Nanobody design against a plasmid stabilization protein

Target, a plasmid stabilization protein from Gammaproteobacteria: MQIRYEKKLLKDIKKLNNDKLKQKLKTIFELFETQNTMETIQNIKKLKSHENYYRLKISDYRLGFHYQNNIITIIRILHRKDIYKKFP

Starting nanobody, numbered sequentially along the chain: QVQLQESGGGLVQAGGSLRLSCAASGSIDDIIGMGWYRQAPGKEREFVATINILGRINYADSVKGRFTISRDNAKNTVYLQMNSLKPEDTAVYYCAVGKGRIMTPKSNVDYWGQGTQVTVSS

Predicted complex (target, then binder):
């Protein structure tokens, strides 16, 4: 799969102060880079209101992304109480 | 739209050390990765080291244990500390930047610096 990272994600990561969360993110990004399909990746939910938009649960955070045509675009990493308001 | 300014090259004896620096300016807010590549006379440009989002680092096998890449995100500057230098390390060293995607040894470089000469004498 091809992986892209948006500017908003870089800003979100800069605000994180949790090294364990950053390590989990690193592992998840590596998993996306090595998998042939998103379906082998656990804890992914599809957004009901937006076609091709997904979130991945990481503790109290959610990784928001778009997936279409074998391209994953990682957009946000937000706390679960913020993801529904600010993502997509 | 990204400008890269390399510094720190020069002449050094085998076994010596050099530290390369590369500062990025311009449209820098979506830089995912920074890195170093090198080209010796008569050879193709080859991967040396990259540092990507979340501090993910990769090295060429030929430099592992001798070279260290690091990054100052506040200054958008990448460094290459080169220790235990060998004549085989003689090359022009190029700073490289990737936007929007992880830089790999073989792909996703969007901008190149002008290069800095490193010469290691025996």

All structures and binding effects here are computed predictions, not experimental findings.

1. What is the expected binding outcome of swapping the binder's isoleucine 53 to phenylalanine and isoleucine 102 to aspartate? Result: Probably improved binding; this mutant becomes the parent, the best design so far. In CDR2, Phe53 keeps the target's Tyr5, Leu10 and Ile13 and trades Phe29 for Leu9. In CDR3, Asp102 gives up packing on target Tyr5 and sits near the like-charged Glu33. An aromatic ring plausibly suits this hydrophobic patch, though the swaps cannot be separated.

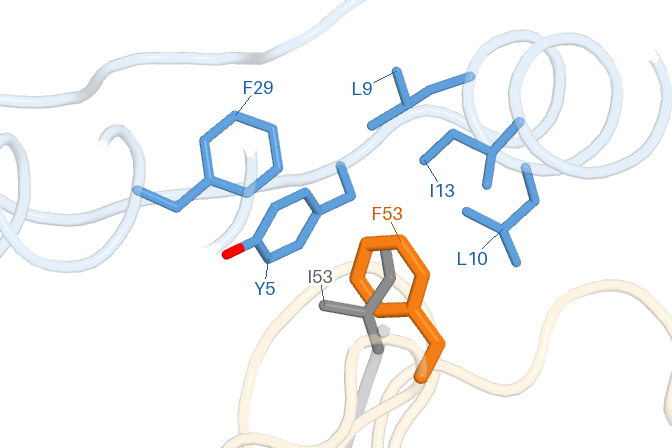
Isoleucine 53 to phenylalanine beside target Tyr5, Leu9, Leu10, Ile13 and Phe29, with the old side chain gray, the new orange and target residues blue. Here and below, any dashes link polar atoms that lie close in one sampled model; the text follows the consensus of the predictions, so the two can differ.

2. If aspartate 29 to serine and aspartate 30 to threonine went into CDR1, would the complex be more or less stable? Result: Predicted to be far less stable, so the parent stays. Thr30 still packs against target Lys7, and Ser29 only grazes it. Removing two negative charges near that lysine may be the cost.

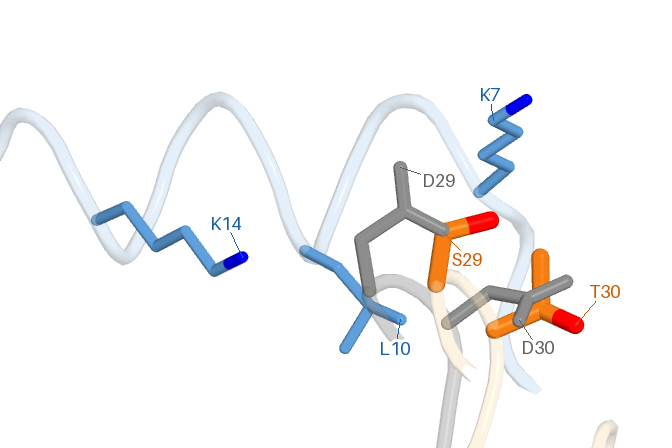
Aspartate 29 to serine and aspartate 30 to threonine, with target Lys7, Leu10 and Lys14.

3. Is aspartate 30 to alanine with arginine 101 to isoleucine a gain or a loss for binding? Result: A large predicted loss, and the parent stands. No reliable binding arrangement emerges. Relieving the like-charge pairing of binder Arg101 with target Arg4 might seem attractive, but the mutant also loses the aspartate that rests on target Lys7.

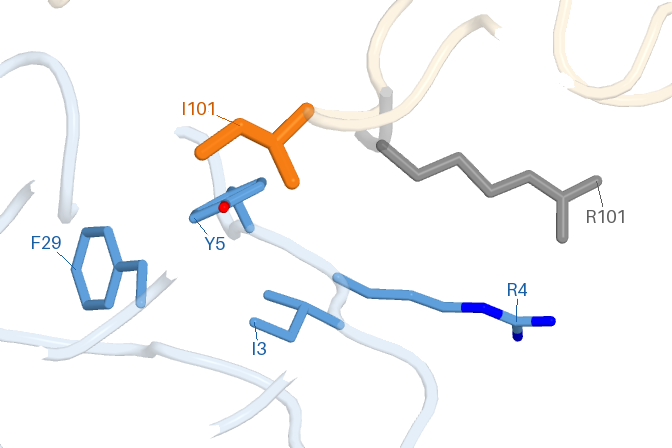
Arginine 101 to isoleucine, overlaid on the parent's pose, with target Ile3, Arg4 and Tyr5.

4. Imagine the parent with phenylalanine 53 to glutamine and glycine 100 to asparagine. How would its affinity compare? Result: Much lower predicted affinity; neither swap is kept. The binder's placement becomes uncertain. Polar glutamine probably suits the hydrophobic patch poorly, and asparagine may disturb the backbone hydrogen bond between binder Gly100 and the target's strand at Tyr5.

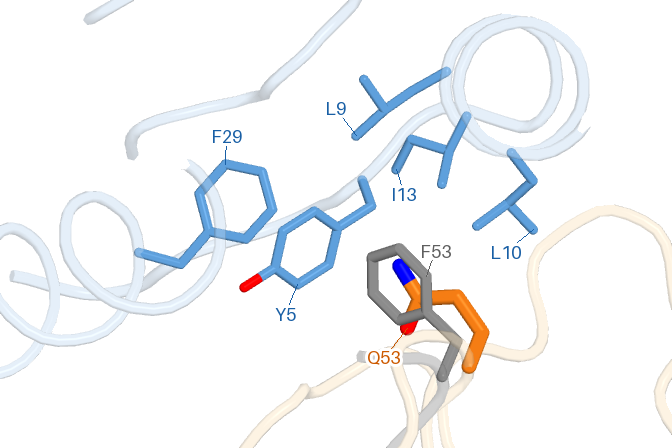
Phenylalanine 53 to glutamine, with target Tyr5, Leu9, Leu10, Ile13 and Phe29.

5. Is binding preserved, improved or reduced following isoleucine 32 to valine and arginine 56 to serine? Result: Predicted to improve, making this the parent. Val32, in CDR1, keeps target Tyr5 but loses Leu10. Arg56 packed on the target's helical Glu30 and formed a salt bridge with Glu33; Ser56 instead hydrogen-bonds to Glu30. A short polar link seems sufficient here.

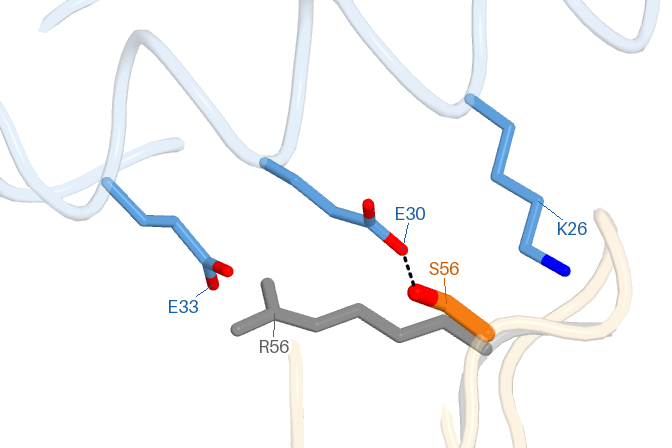
Arginine 56 to serine, with target Lys26, Glu30 and Glu33.

6. Is binding preserved with leucine 54 to proline and arginine 101 to histidine? Result: No, it is predicted to fall sharply, and the parent remains. The mutant finds no convincing fit. Binder Leu54 nestled among target Ile13, Leu25, Lys26 and Phe29, a space proline probably cannot fill, while Arg101 lay against target Arg4.

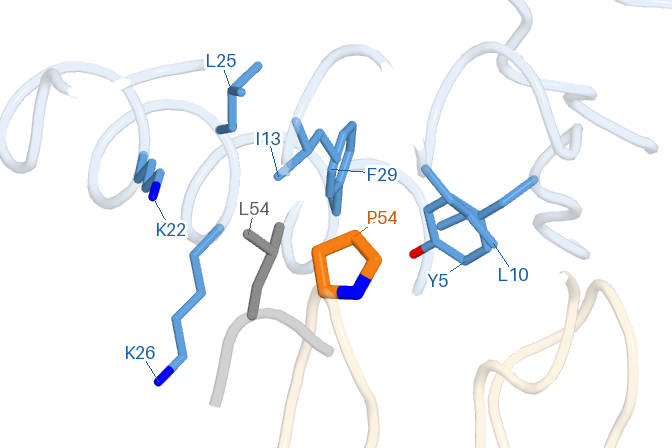
Leucine 54 to proline, with target residues including Ile13, Leu25, Lys26 and Phe29.

7. What is the expected outcome of isoleucine 31 to threonine and glycine 100 to tyrosine? Result: Probably greatly diminished binding, so both are dropped. Binder Ile31 only brushed target Leu10, whereas Gly100 paired with the target's strand. A bulky ring may fit badly there, but without a dependable modelled complex the cause is unclear.

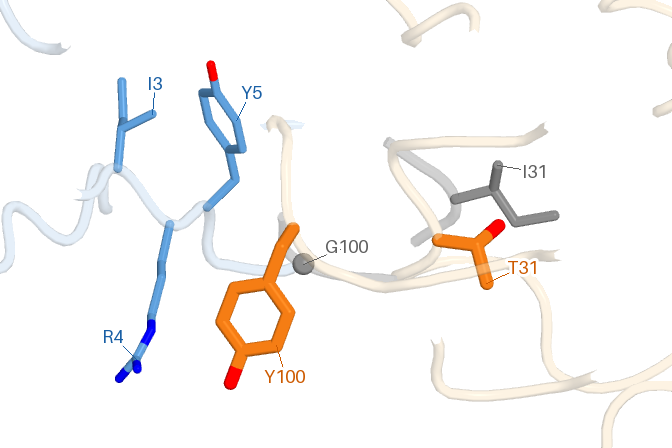
Glycine 100 to tyrosine and isoleucine 31 to threonine, with target Ile3, Arg4 and Tyr5.

8. Would glycine 100 to alanine and methionine 103 to asparagine make the complex more or less stable? Result: Far less stable in the prediction; the parent is unchanged. The binder shifts: Ala100 packs on target Lys7 and Leu10, and the backbone bond to Tyr5 passes to binder Arg101. Binder Leu54 loses target Ile13, and position 103 makes no lasting contact either way. The slipped strand pairing may be responsible.

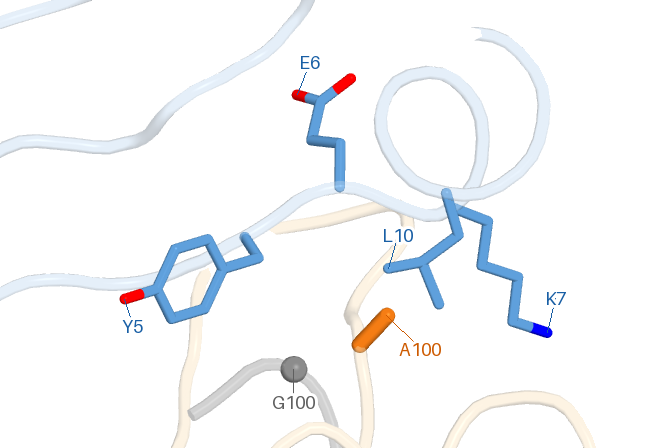
Glycine 100 to alanine, with target Tyr5, Glu6, Lys7 and Leu10.

9. Do glycine 98 to glutamate, methionine 103 to asparagine and threonine 104 to valine make a gain or a loss? Result: A heavy predicted loss, and none is kept. The mutant has no trustworthy docked position. None of these CDR3 residues touched the target consistently, so contacts offer no explanation; loop shape may matter.

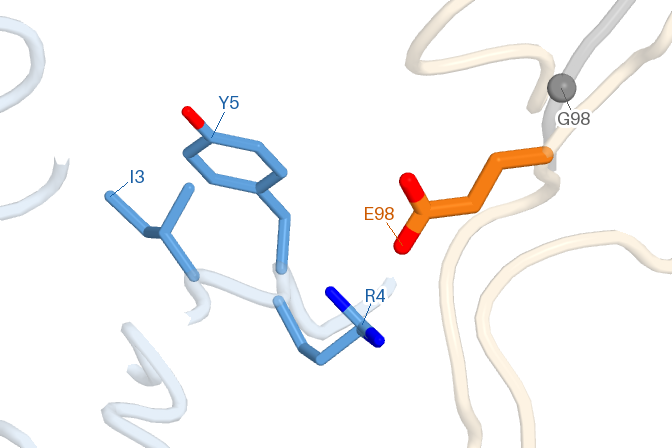
Glycine 98 to glutamate, with target Ile3, Arg4 and Tyr5.

10. Imagine the parent with aspartate 29 to glutamate and glycine 100 to valine. How would affinity compare? Result: Much lower in the model, so the parent holds. Val100 retains the backbone bond to target Tyr5. Glu29, despite keeping the charge, loses aspartate's packing and salt bridge with target Lys7, which may contribute.

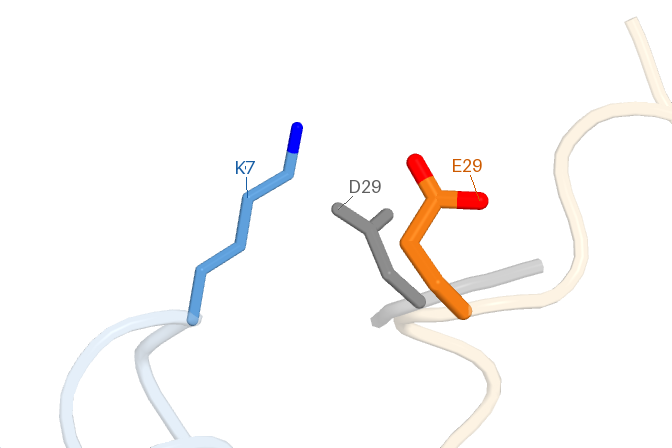
Aspartate 29 to glutamate, with target Lys7.

11. Is binding preserved, improved or reduced following glycine 33 to isoleucine and valine 109 to isoleucine? Result: Predicted to be strongly reduced; the parent stays. Neither position engages the target steadily, before or after, so contacts do not explain this. The added bulk might distort the nanobody's own loops.

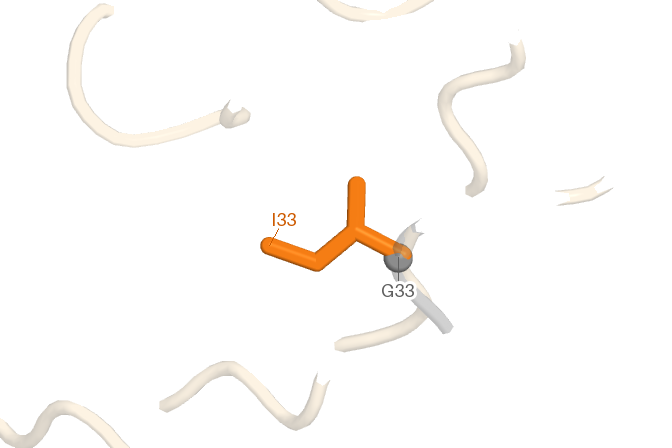
Glycine 33 to isoleucine, with no target residue close enough to draw.

12. Is binding preserved with glycine 98 to glutamate and asparagine 108 to aspartate? Result: No, it is predicted to decline, and the mutant is set aside. Both positions previously lacked steady contacts. Asp108 now forms a salt bridge with target Arg4, which Glu98 skims, but the binder shifts. As in mutant 8, its Arg101 takes over the strand pairing and its Leu54 leaves target Ile13, perhaps outweighing the bridge.

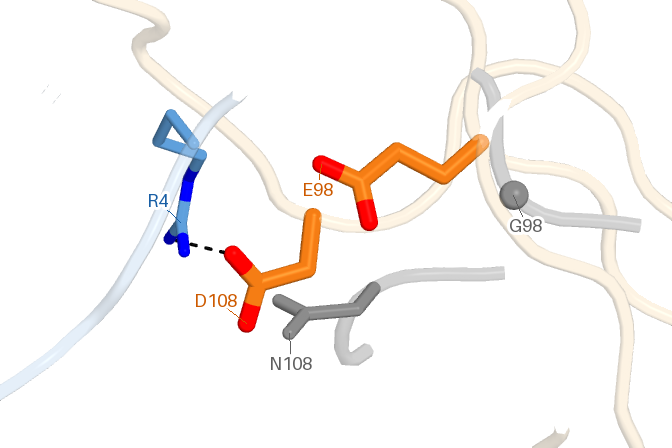
Asparagine 108 to aspartate and glycine 98 to glutamate, with target Arg4.

13. What is the expected outcome of valine 32 to phenylalanine and phenylalanine 53 to tyrosine? Result: Probably diminished binding, leaving the parent in place. Phe32 adds target Phe29 to its Tyr5 contact, but Tyr53 trades target Tyr5 for Lys14, and binder Asp29 stops packing on target Lys7. The two rings may crowd the patch.

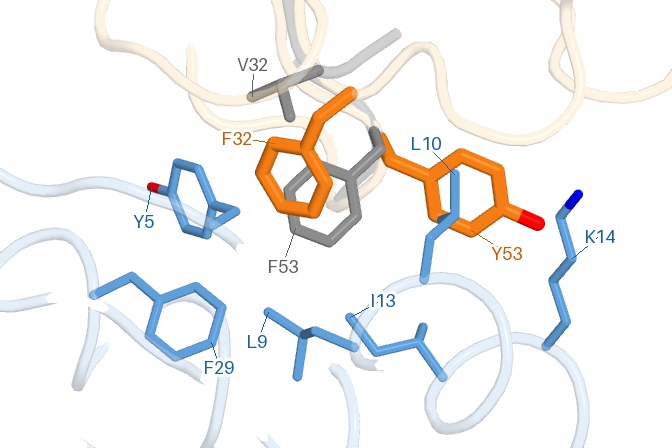
Phenylalanine 53 to tyrosine and valine 32 to phenylalanine, with target residues including Tyr5, Lys14 and Phe29.

14. Would asparagine 58 to lysine and asparagine 108 to aspartate make the complex more or less stable? Result: Predicted to be more stable, and this becomes the parent. Position 58, in CDR2, goes from no lasting contact to a salt bridge with target Glu33, while binder Ser56 gains packing on target Glu30. Asp108 makes no steady contact here, so the lysine is the likelier, though unproven, contributor.

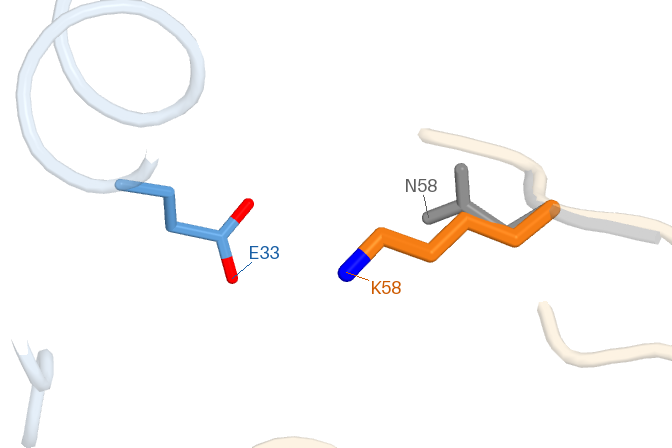
Asparagine 58 to lysine, with target Glu33.

15. Do asparagine 52 to glutamine, glycine 100 to leucine and threonine 104 to valine make a gain or a loss? Result: A predicted gain; all three carry forward. Asn52 only grazed target Tyr5, whereas the longer Gln52 hydrogen-bonds to Glu33. Leu100 keeps the backbone bond and adds packing on target Tyr5, Glu6 and Lys7, while Val104 stays out of steady contact. Binder Asp108 now bridges to target Arg4, although Asp29 lets go of target Lys7. Position 100 can apparently accommodate a suitable side chain, at least in this combination.

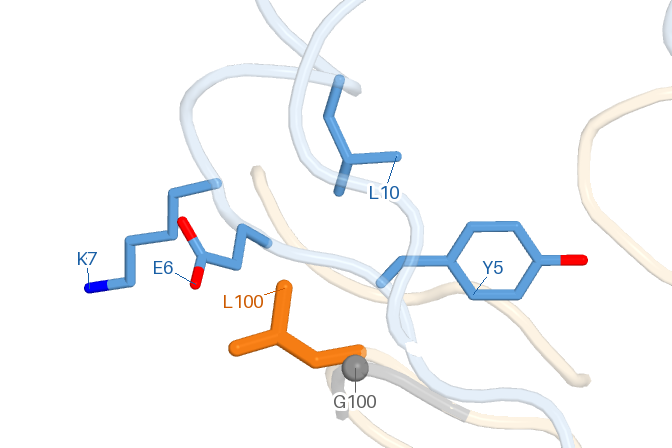
Glycine 100 to leucine, with target Tyr5, Glu6, Lys7 and Leu10.

16. Imagine the parent with phenylalanine 53 to tryptophan and glycine 55 to leucine. How would affinity compare? Result: Lower predicted affinity, so neither is kept. Trp53 holds target Leu10 and Ile13 but, like tyrosine earlier, loses Tyr5, suggesting that larger rings fit less well. Leu55, like the glycine, merely brushes target Lys26.

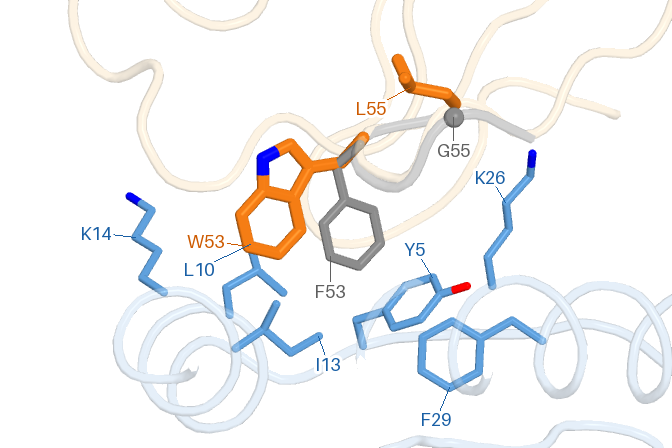
Phenylalanine 53 to tryptophan and glycine 55 to leucine, with target residues including Tyr5, Leu10, Ile13 and Lys26.

17. Is binding preserved, improved or reduced following aspartate 30 to serine, valine 32 to phenylalanine and leucine 100 to phenylalanine? Result: Greatly reduced in the prediction; the parent stands. Ser30 largely releases target Lys7. Phe32 adds target Leu9, and Phe100 keeps the backbone bond, but both Phe100 and binder Phe53 lack the parent's packing on target Tyr5. Binder Gln52 also loses target Glu33. Aromatic crowding and the lost charge are both plausible causes.

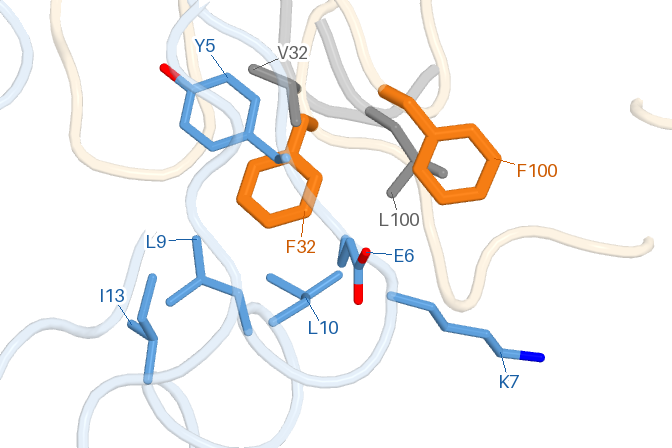
Leucine 100 to phenylalanine and valine 32 to phenylalanine, with target residues including Tyr5, Lys7 and Leu9.

18. Is binding preserved with aspartate 30 to methionine, leucine 54 to alanine and serine 56 to tyrosine? Result: No, it is predicted to drop steeply, and the parent stays. No credible complex emerges. The swaps remove the acid beside target Lys7, shrink the leucine against target Leu25 and Phe29, and replace the serine bonded to target Glu30. Any could be responsible.

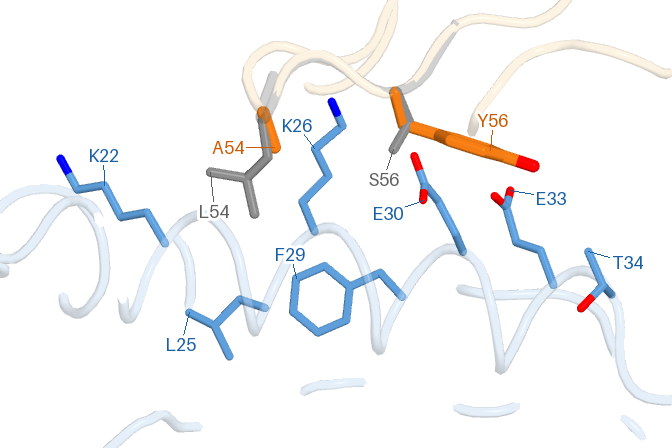
Leucine 54 to alanine and serine 56 to tyrosine, overlaid on the parent's pose, with target residues including Leu25, Phe29 and Glu30.

The best design is mutant 15, which accumulates the swaps of mutants 1, 5 and 14. It has a confidently modelled interface and is predicted to bind far better than the start.

Final sequence: QVQLQESGGGLVQAGGSLRLSCAASGSIDDIVGMGWYRQAPGKEREFVATIQFLGSIKYADSVKGRFTISRDNAKNTVYLQMNSLKPEDTAVYYCAVGKLRDMVPKSDVDYWGQGTQVTVSS

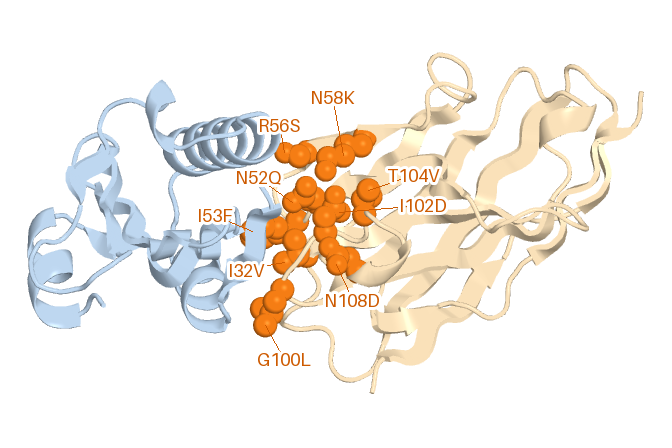
The final complex, with the target pale blue, the binder pale orange and side chains that differ from the start as orange spheres.

For this target, the predictions favor a well-fitted hydrophobic center: binder Val32 and Phe53 on target Tyr5 and Leu10, and binder Leu54 among target Ile13, Leu25, Lys26 and Phe29. Binder Leu100 pairs its backbone with target Tyr5 and packs along that strand, with binder Arg101 lying against target Arg4.

Around this center, they favor complementary polar groups: binder Asp30 by target Lys7, Asp108 by target Arg4, Ser56 by target Glu30, and Gln52 and Lys58 by target Glu33.

They disfavor replacing the binder's Asp30, Leu54 or Arg101, putting polar or larger side chains at 53, placing aromatics at 32 or 100, and shifting the strand pairing. Because every mutant combines swaps, these preferences remain inferences.